Scientist: The target is a DUF3892 domain-containing protein from the unclassified Parcubacteria group, possibly just one domain of it.

Target sequence: MAVRITEIAPKITPRPENVVVAHSSIQNFKWVNEQTLQTGVSSLPVMFDWIVNKKGQAFVKIGNNLPVPVFGTVAPTGQQYLRCLRNSSWSDELLELPLIIS

Starting minibinder: ELSEEEKFEALKAKIWNVFYEVARSLEASGDEDEENGASSELEAAADQLFDLFFTGAPYETLEEAYKKYEELKEEA

Backbone model:
């Protein structure tokens, strides 16, 4: 039914001091399929296409907060990226996720 | 024909499409948040749907909130 995005990776090789600071710098997403518990890592173009064109359901859950859905959007520059939608506004829960360490 | 479970899943899919349409609307509006004040009733209805959906509200509550959102959307 839906995947939970659990970790992110920036374009720059992850190092402990290199925290992702903008949505446009996220290039890979680790996720869990909530029904099967299968995990995977998908690139930004793959995730964007799946969410936007195939209407895939994705969300983020931070701590004890309610889950927030993830949708694709386009920057004024034309760059495609993902962002959380909270109470009819874009929100930055993706930036709070831990970095993919593998 | 549709079971109660199937009706509930269909309603939840419709509500998820509302979330999708809100995201598309924000993308189309672009960079000016202050000009969207005229749609504040619609935004409040969408916020209520978000809250009810993710807190696990029962079918009747979700259906009522969904219908309210759709009525406001048609008026806008």
């Amino acid at each position: 039914m839906a995947v939970r995005i659990t970790e992110i990776a920036p374009k720059i090789t992850p190092r402990p001091e290199n925290v992702v600071v903008a949505h446009s710098s996220i290039q890979n997403f680790k996720w869990v399929n909530e029904q099967t518990l299968q995990t995977g890592v998908s690139s930004l173009p793959v995730m964007f296409d799946w969410i936007v064109n195939k209407k895939g359901q994705a969300f983020v859950k931070i701590g004890n907060n309610l889950p927030v859905p993830v949708f694709g959007t386009v920057a004024p520059t034309g760059q495609q990226y993902l962002r959380c939608l909270r109470n009819s506004s874009w929100s930055d829960e993706l930036l709070e996720l831990p970095l993919i360490i593998s | 024909e549709l079971s109660e479970e199937e009706k509930f899943e269909a309603l939840k899919a419709k509500i998820w499409n509302v979330f999708y349409e809100v995201a598309r609307s924000l993308e189309a509006s672009g960079d000016e948040d202050e000009e969207n004040g005229a749609s504040s009733e619609l935004e409040a209805a969408a916020d209520q749907l978000f809250d009810l959906f993710f807190t696990g509200a029962p079918y009747e509550t979700l259906e009522e909130a969904y219908k309210k959102y759709e009525e406001l959307k048609e008026e806008a």

Colleague: The structures and binding effects here, however plausible, are computed rather than measured.

Scientist: The first mutant is Phe19His/Ala23His/Glu27Tyr, in the binder's first helix. Phe19 and Ala23 rest against the target's Phe71, Ala23 also meets its Trp90, and Glu27 touches its Thr73 and hydrogen-bonds to its Val74 backbone. What happens?

Colleague: Predicted affinity falls, and the starting design remains the reference. No reliable binding arrangement emerges. Polar histidines may suit that aromatic surface poorly, but no single edit can be blamed.

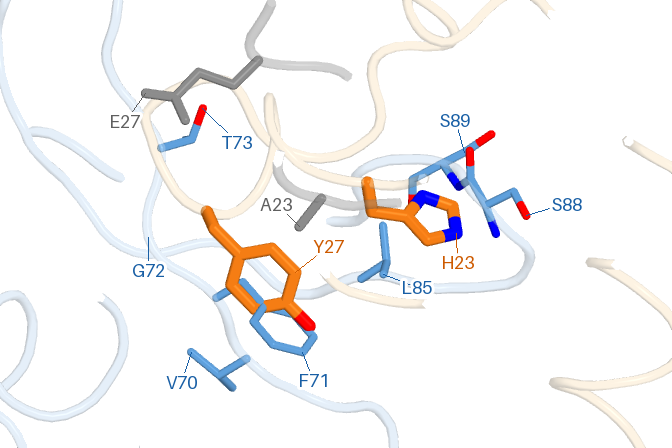
Glu27Tyr and Ala23His, overlaid on the earlier pose near the target's Phe71 and Thr73, with old side chains gray, new ones orange and target residues blue. These views use one predicted model apiece and draw its polar contacts as dashes; the description keeps to bonds found in a majority of the models.

Scientist: And Ala46Ser, in the second helix, where alanine grazes the target's Ser88?

Colleague: Predicted binding is essentially unchanged, so the reference stays. The serine hydrogen-bonds to Ser88, perhaps gaining no more than it gives up with water.

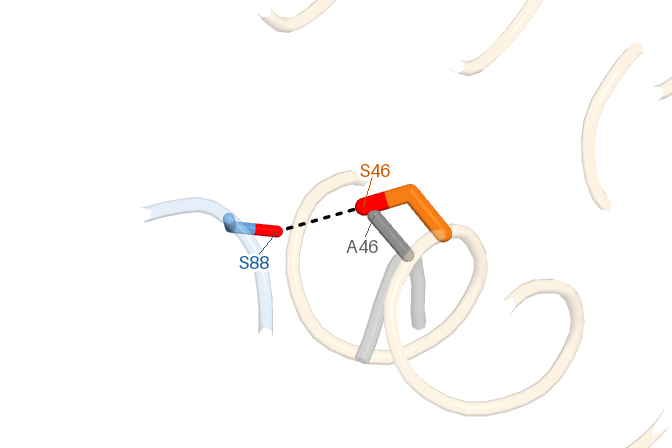
Ala46Ser beside the target's Ser88.

Scientist: Phe50, in the same helix, lies against the target's Leu85 and Arg86. What about Phe50Met?

Colleague: This is expected to be a stronger binder and becomes the reference. Methionine keeps Leu85 and trades Arg86 for the target's Pro69, while the binder's Glu43 reaches the target's Ser88. A flexible hydrophobic chain probably fits here better than a rigid ring.

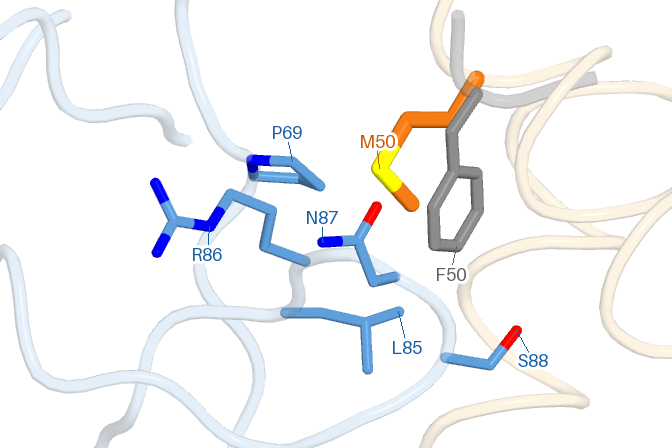
Phe50Met with the target's Pro69, Leu85 and Arg86.

Scientist: Asn17Asp/Met50Asp changes that methionine and a first-helix asparagine hydrogen-bonded to the target's Lys55. How does it fare?

Colleague: Predicted affinity falls sharply, with no dependable pose, and both edits are dropped. Burying a charge against the target's Pro69 and Leu85 is the likely cost, though the edits come together.

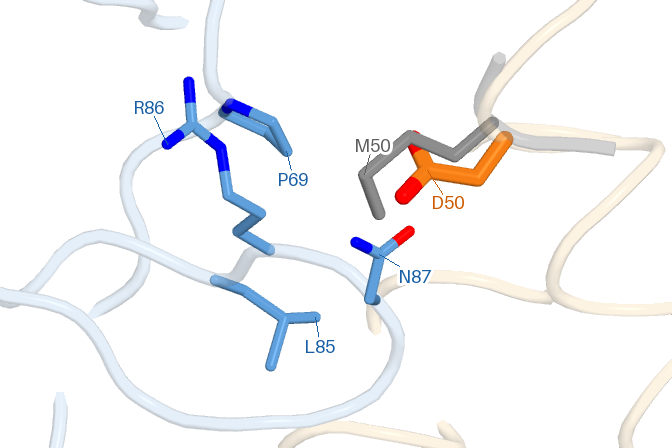
Met50Asp near the target's Pro69 and Leu85.

Scientist: What of Ala13Asn/Tyr20Arg, in the first helix? Ala13 has no lasting contact. Tyr20 leans on the target's Lys55 and Phe71 and hydrogen-bonds to its Val52 backbone.

Colleague: The modelled interface improves, and both edits carry forward. Arg20 still lies against Lys55 and Phe71, but bonds to the Lys55 backbone instead. The binder's Asn13 and Trp16 both gain hydrogen bonds to the target's Gln57. This polar network may explain the gain, though neither edit is isolated.

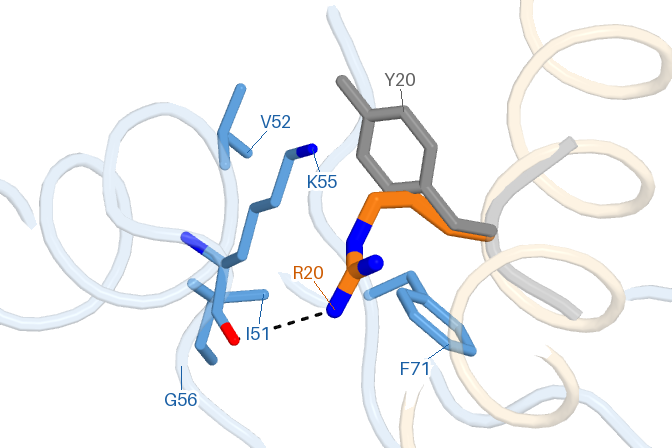
Tyr20Arg among the target's Val52, Lys55 and Phe71.

Scientist: Next is Leu26Lys/Glu27Thr/Phe54Ile. Leu26 touches the target's Ser88, Ser89 and Trp90, Glu27 bonds to its Val74 backbone, and Phe54, in the second helix, covers its Pro67 and Pro69.

Colleague: Predicted binding is greatly reduced, so the reference stands. Lys26 bonds to the Ser88 backbone but loses Ser89. Thr27 touches the target's Thr73 and Val74 without the hydrogen bond, and Ile54 leaves both prolines for its Leu66. The binder's Trp16 also loses its hydrogen bond. Aromatic rings stack well on prolines, so removing Phe54 may contribute.

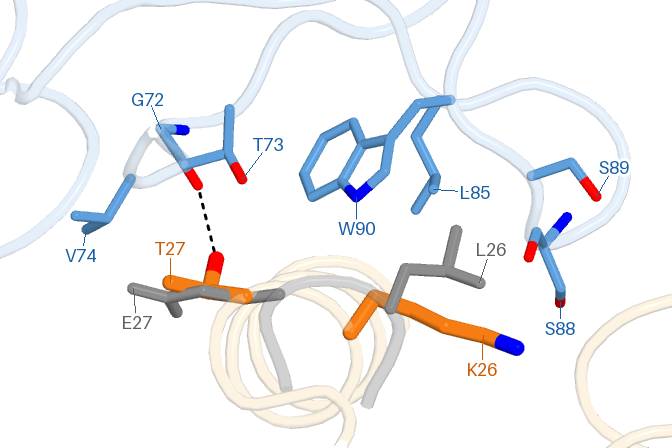
Glu27Thr and Leu26Lys near the target's Thr73, Val74, Ser88 and Trp90.

Scientist: And Asp33Ser/Asp47Asn/Thr55Ser? Asp33, in a loop, has no stable contact. In the second helix, Asp47 touches the target's Asn87 and hydrogen-bonds to its Ser88 side chain and backbone, while Thr55 meets its Leu66.

Colleague: Predicted affinity rises, making this the reference. Asn47 keeps the same contacts, Ser33 makes no persistent ones, and Ser55 only brushes Leu66. The binder's Phe54 picks up the target's Phe59. The contacts explain little, though keeping hydrogen bonds without burying a charge might help.

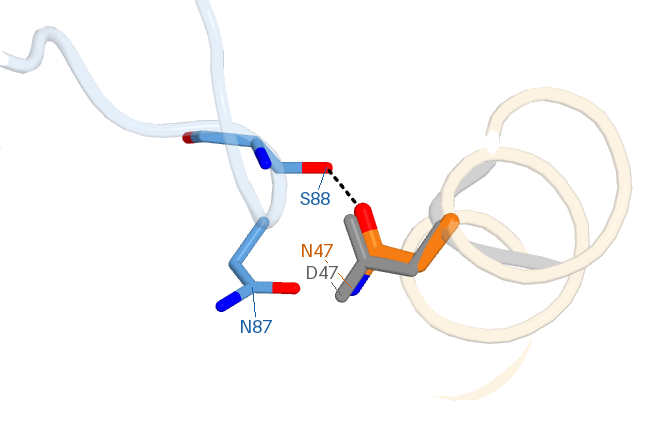
Asp47Asn with the target's Asn87 and Ser88.

Scientist: What does Glu34Ala do? That loop glutamate has no consistent contact.

Colleague: It is expected to help, and joins the reference. The backbones of the binder's Ala34 and Glu32 now hydrogen-bond to those of the target's Ser88 and Trp90, respectively. The binder's Glu27 gains contact with the target's Val74, while Leu26 lets go of Ser88. A small, uncharged side chain probably lets the loop settle against the target's strand.

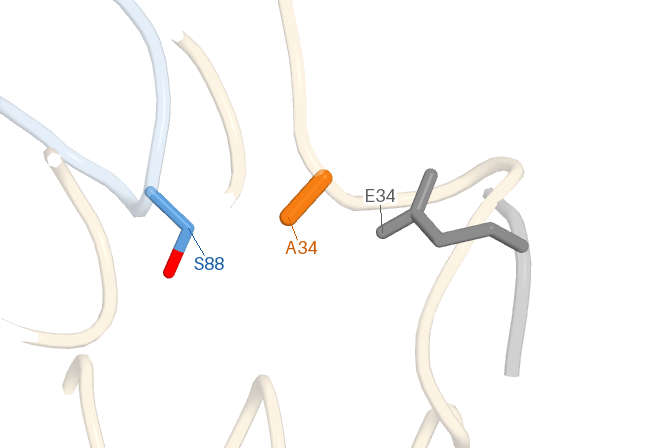
Glu34Ala near the target's Ser88, with the old binder overlaid on the new pose.

Scientist: Val22Ile/Glu43Val/Glu71Ala places an edit in each helix. Val22 contacts the target's Leu85 and Ser88, Glu43 touches that serine too, and Glu71 has no regular partner. The result?

Colleague: Predicted binding is improved, and all three are kept. Ile22 has the same partners, Val43 only skims Ser88, and Ala71 stays uninvolved. Isoleucine may fill the space better, or shedding negative charge may matter. The contacts don't settle it.

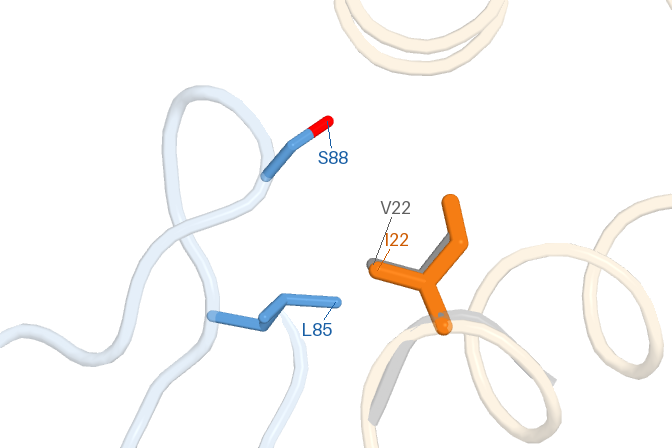
Val22Ile against the target's Leu85 and Ser88.

Scientist: How about Ser40Pro/Val43Phe/Phe53Tyr, in the second helix? Of the old residues, only Val43 reaches the target, lightly, at Ser88.

Colleague: Predicted affinity holds about level, and the reference stays. Phe43 lies against the target's Asn87 and Ser88, while Pro40 and Tyr53 make no lasting contact. The binder's Ser33 gains contact with the target's Ser89, but Trp16 loses its bond to the target's Gln57. These changes may offset each other or simply matter little.

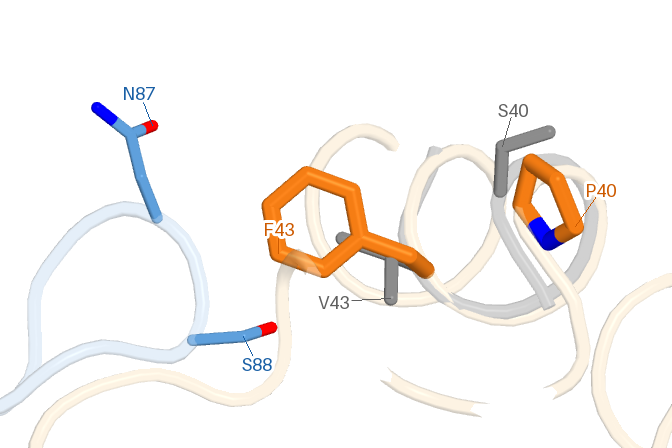
Val43Phe and Ser40Pro, shown with the target's Asn87 and Ser88.

Scientist: And Asp31Ala, where the loop aspartate just brushes the target's Trp90?

Colleague: Predicted binding is about the same, so it isn't adopted. Alanine's contact is equally faint, suggesting that this side chain contributes little.

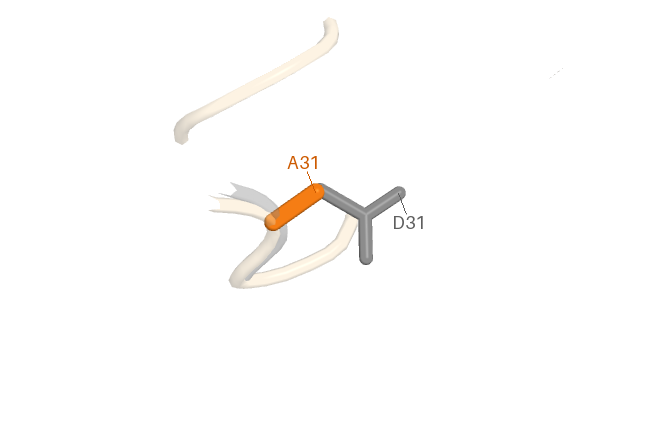
Asp31Ala, with no target residue near enough to draw.

Scientist: Ala10Ile/Phe53Tyr changes residues in the first and second helices, neither in regular contact with the target. What follows?

Colleague: The modelled interface is comparable, and the reference is retained. Neither new side chain engages the target, though the binder's Trp16 again loses its hydrogen bond.

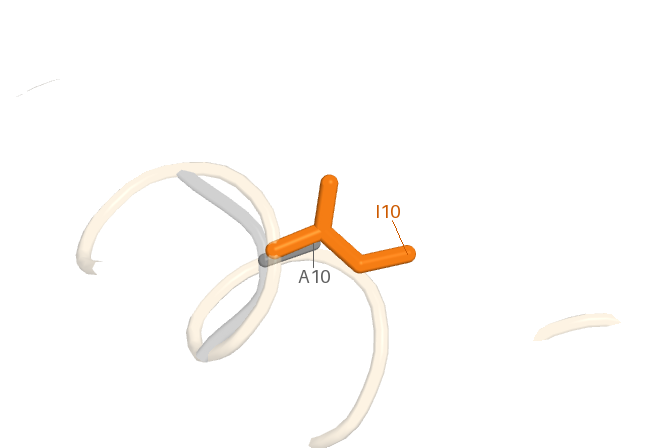
Ala10Ile, with no target residue in drawing range.

Scientist: What about Glu70Gln, at a third-helix position without stable target contact?

Colleague: Predicted affinity hardly moves, and the edit is left out. Glutamine finds no partner either, so this charge is probably too remote to matter.

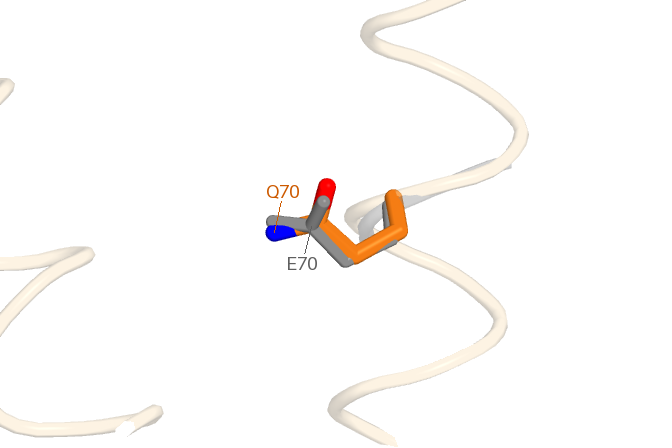
Glu70Gln, with no target residue close enough to show.

Scientist: And Phe53Tyr alone, replacing a ring that doesn't consistently touch the target?

Colleague: It is expected neither to help nor to hurt, so the reference stays. Tyrosine remains off the interface, yet the bond between the binder's Trp16 and the target's Gln57 disappears. The effect seems indirect, and that bond looks dispensable.

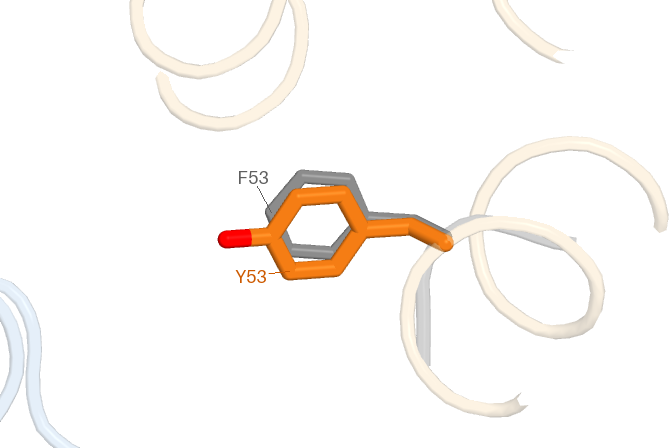
Phe53Tyr, with no target residue near enough to appear.

Scientist: In Asn17Asp/Asp31Ala/Val43Phe, the old residues now lightly touch the target's Lys55, Trp90 and Ser88, respectively. How does that compare?

Colleague: Predicted binding is effectively unchanged, and none is kept. Asp17 forms a salt bridge with Lys55, Ala31 still grazes Trp90, Phe43 rests on Ser88, and the binder's Ser33 meets the target's Ser89. An exposed salt bridge may be worth little. Since Asp17 is tolerated here, Met50Asp is the likelier cause of the earlier predicted drop.

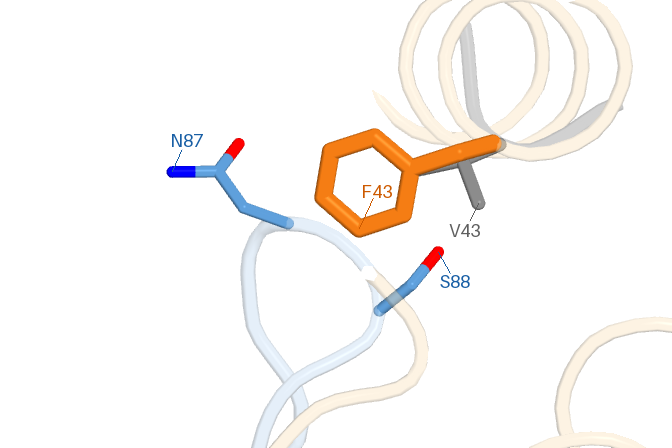
Val43Phe beside the target's Asn87 and Ser88.

Scientist: And Phe19Lys/Asn47Gln/Met50Trp? Phe19 touches the target's Phe71, Asn47 meets its Asn87 and bonds to its Ser88, and Met50 sits on its Pro69 and Leu85.

Colleague: The modelled interface deteriorates markedly, so the reference remains. Lys19 brings a charge against Pro69, Phe71 and Leu85. Gln47 bonds to Asn87 instead of Ser88, and Trp50 leaves Leu85, touching Pro69 and the target's Pro67, whose backbone it hydrogen-bonds. The binder's Phe54 loses Pro69, and Glu27 its side-on contact with the target's Val74. Buried charge and crowding are plausible causes, but can't be separated.

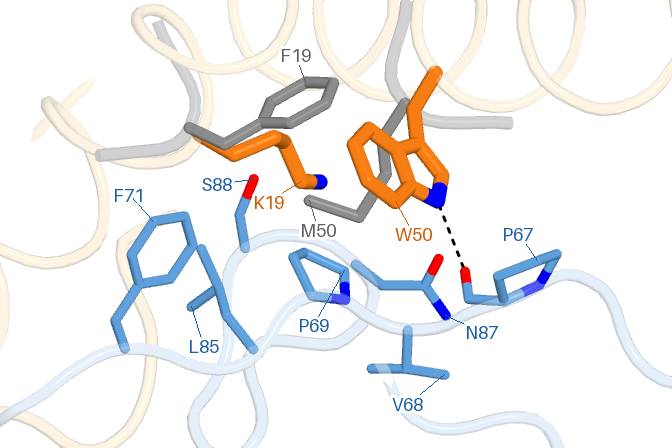
Met50Trp and Phe19Lys among the target's Pro67, Pro69, Phe71 and Leu85.

Scientist: Which design comes out best overall?

Colleague: The one carrying Ala13Asn/Tyr20Arg/Val22Ile/Asp33Ser/Glu34Ala/Glu43Val/Asp47Asn/Phe50Met/Thr55Ser/Glu71Ala. It is expected to be a much stronger binder than the starting design, with a confidently modelled interface.

Its sequence: ELSEEEKFEALKNKIWNVFREIARSLEASGDESAENGASSELVAAANQLMDLFFSGAPYETLEEAYKKYEALKEEA

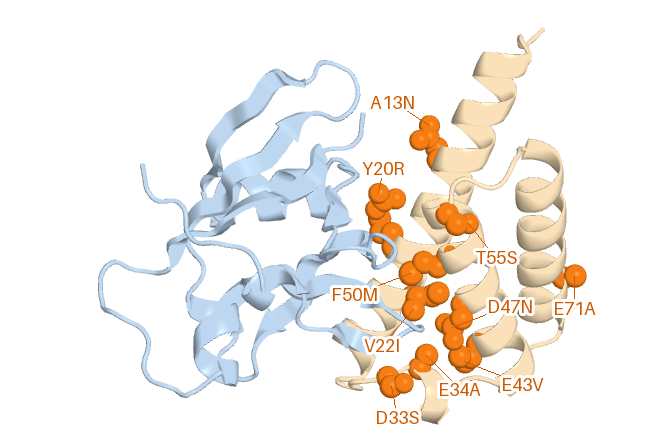
The whole final complex, with the target pale blue, the binder pale orange and side chains that differ from the start as orange spheres.

Scientist: So what does this target want from a binder?

Colleague: The predictions favor hydrophobic cover over the target's Pro67, Pro69, Phe71, Leu85 and Trp90. The binder supplies it with aromatics at 16, 19 and 54, aliphatic residues at 22, 23 and 26, and a flexible methionine at 50.

Around that, they favor hydrogen bonds from the binder's Asn13, Arg20 and Asn47 to the target's Gln57, Lys55 backbone and Ser88, respectively. A small residue at binder position 34 appears to let the loop pair with the target's backbone, and in the final model the binder's Glu32 also forms a salt bridge with the target's Arg83. Only Phe50Met and Glu34Ala show predicted gains in isolation.

They argue against polar or charged replacements at binder positions 19, 23, 26 and 50, tryptophan at 50 and losing the ring at 54, though each warning comes from combined edits. Extra contacts at the rim are expected to add little.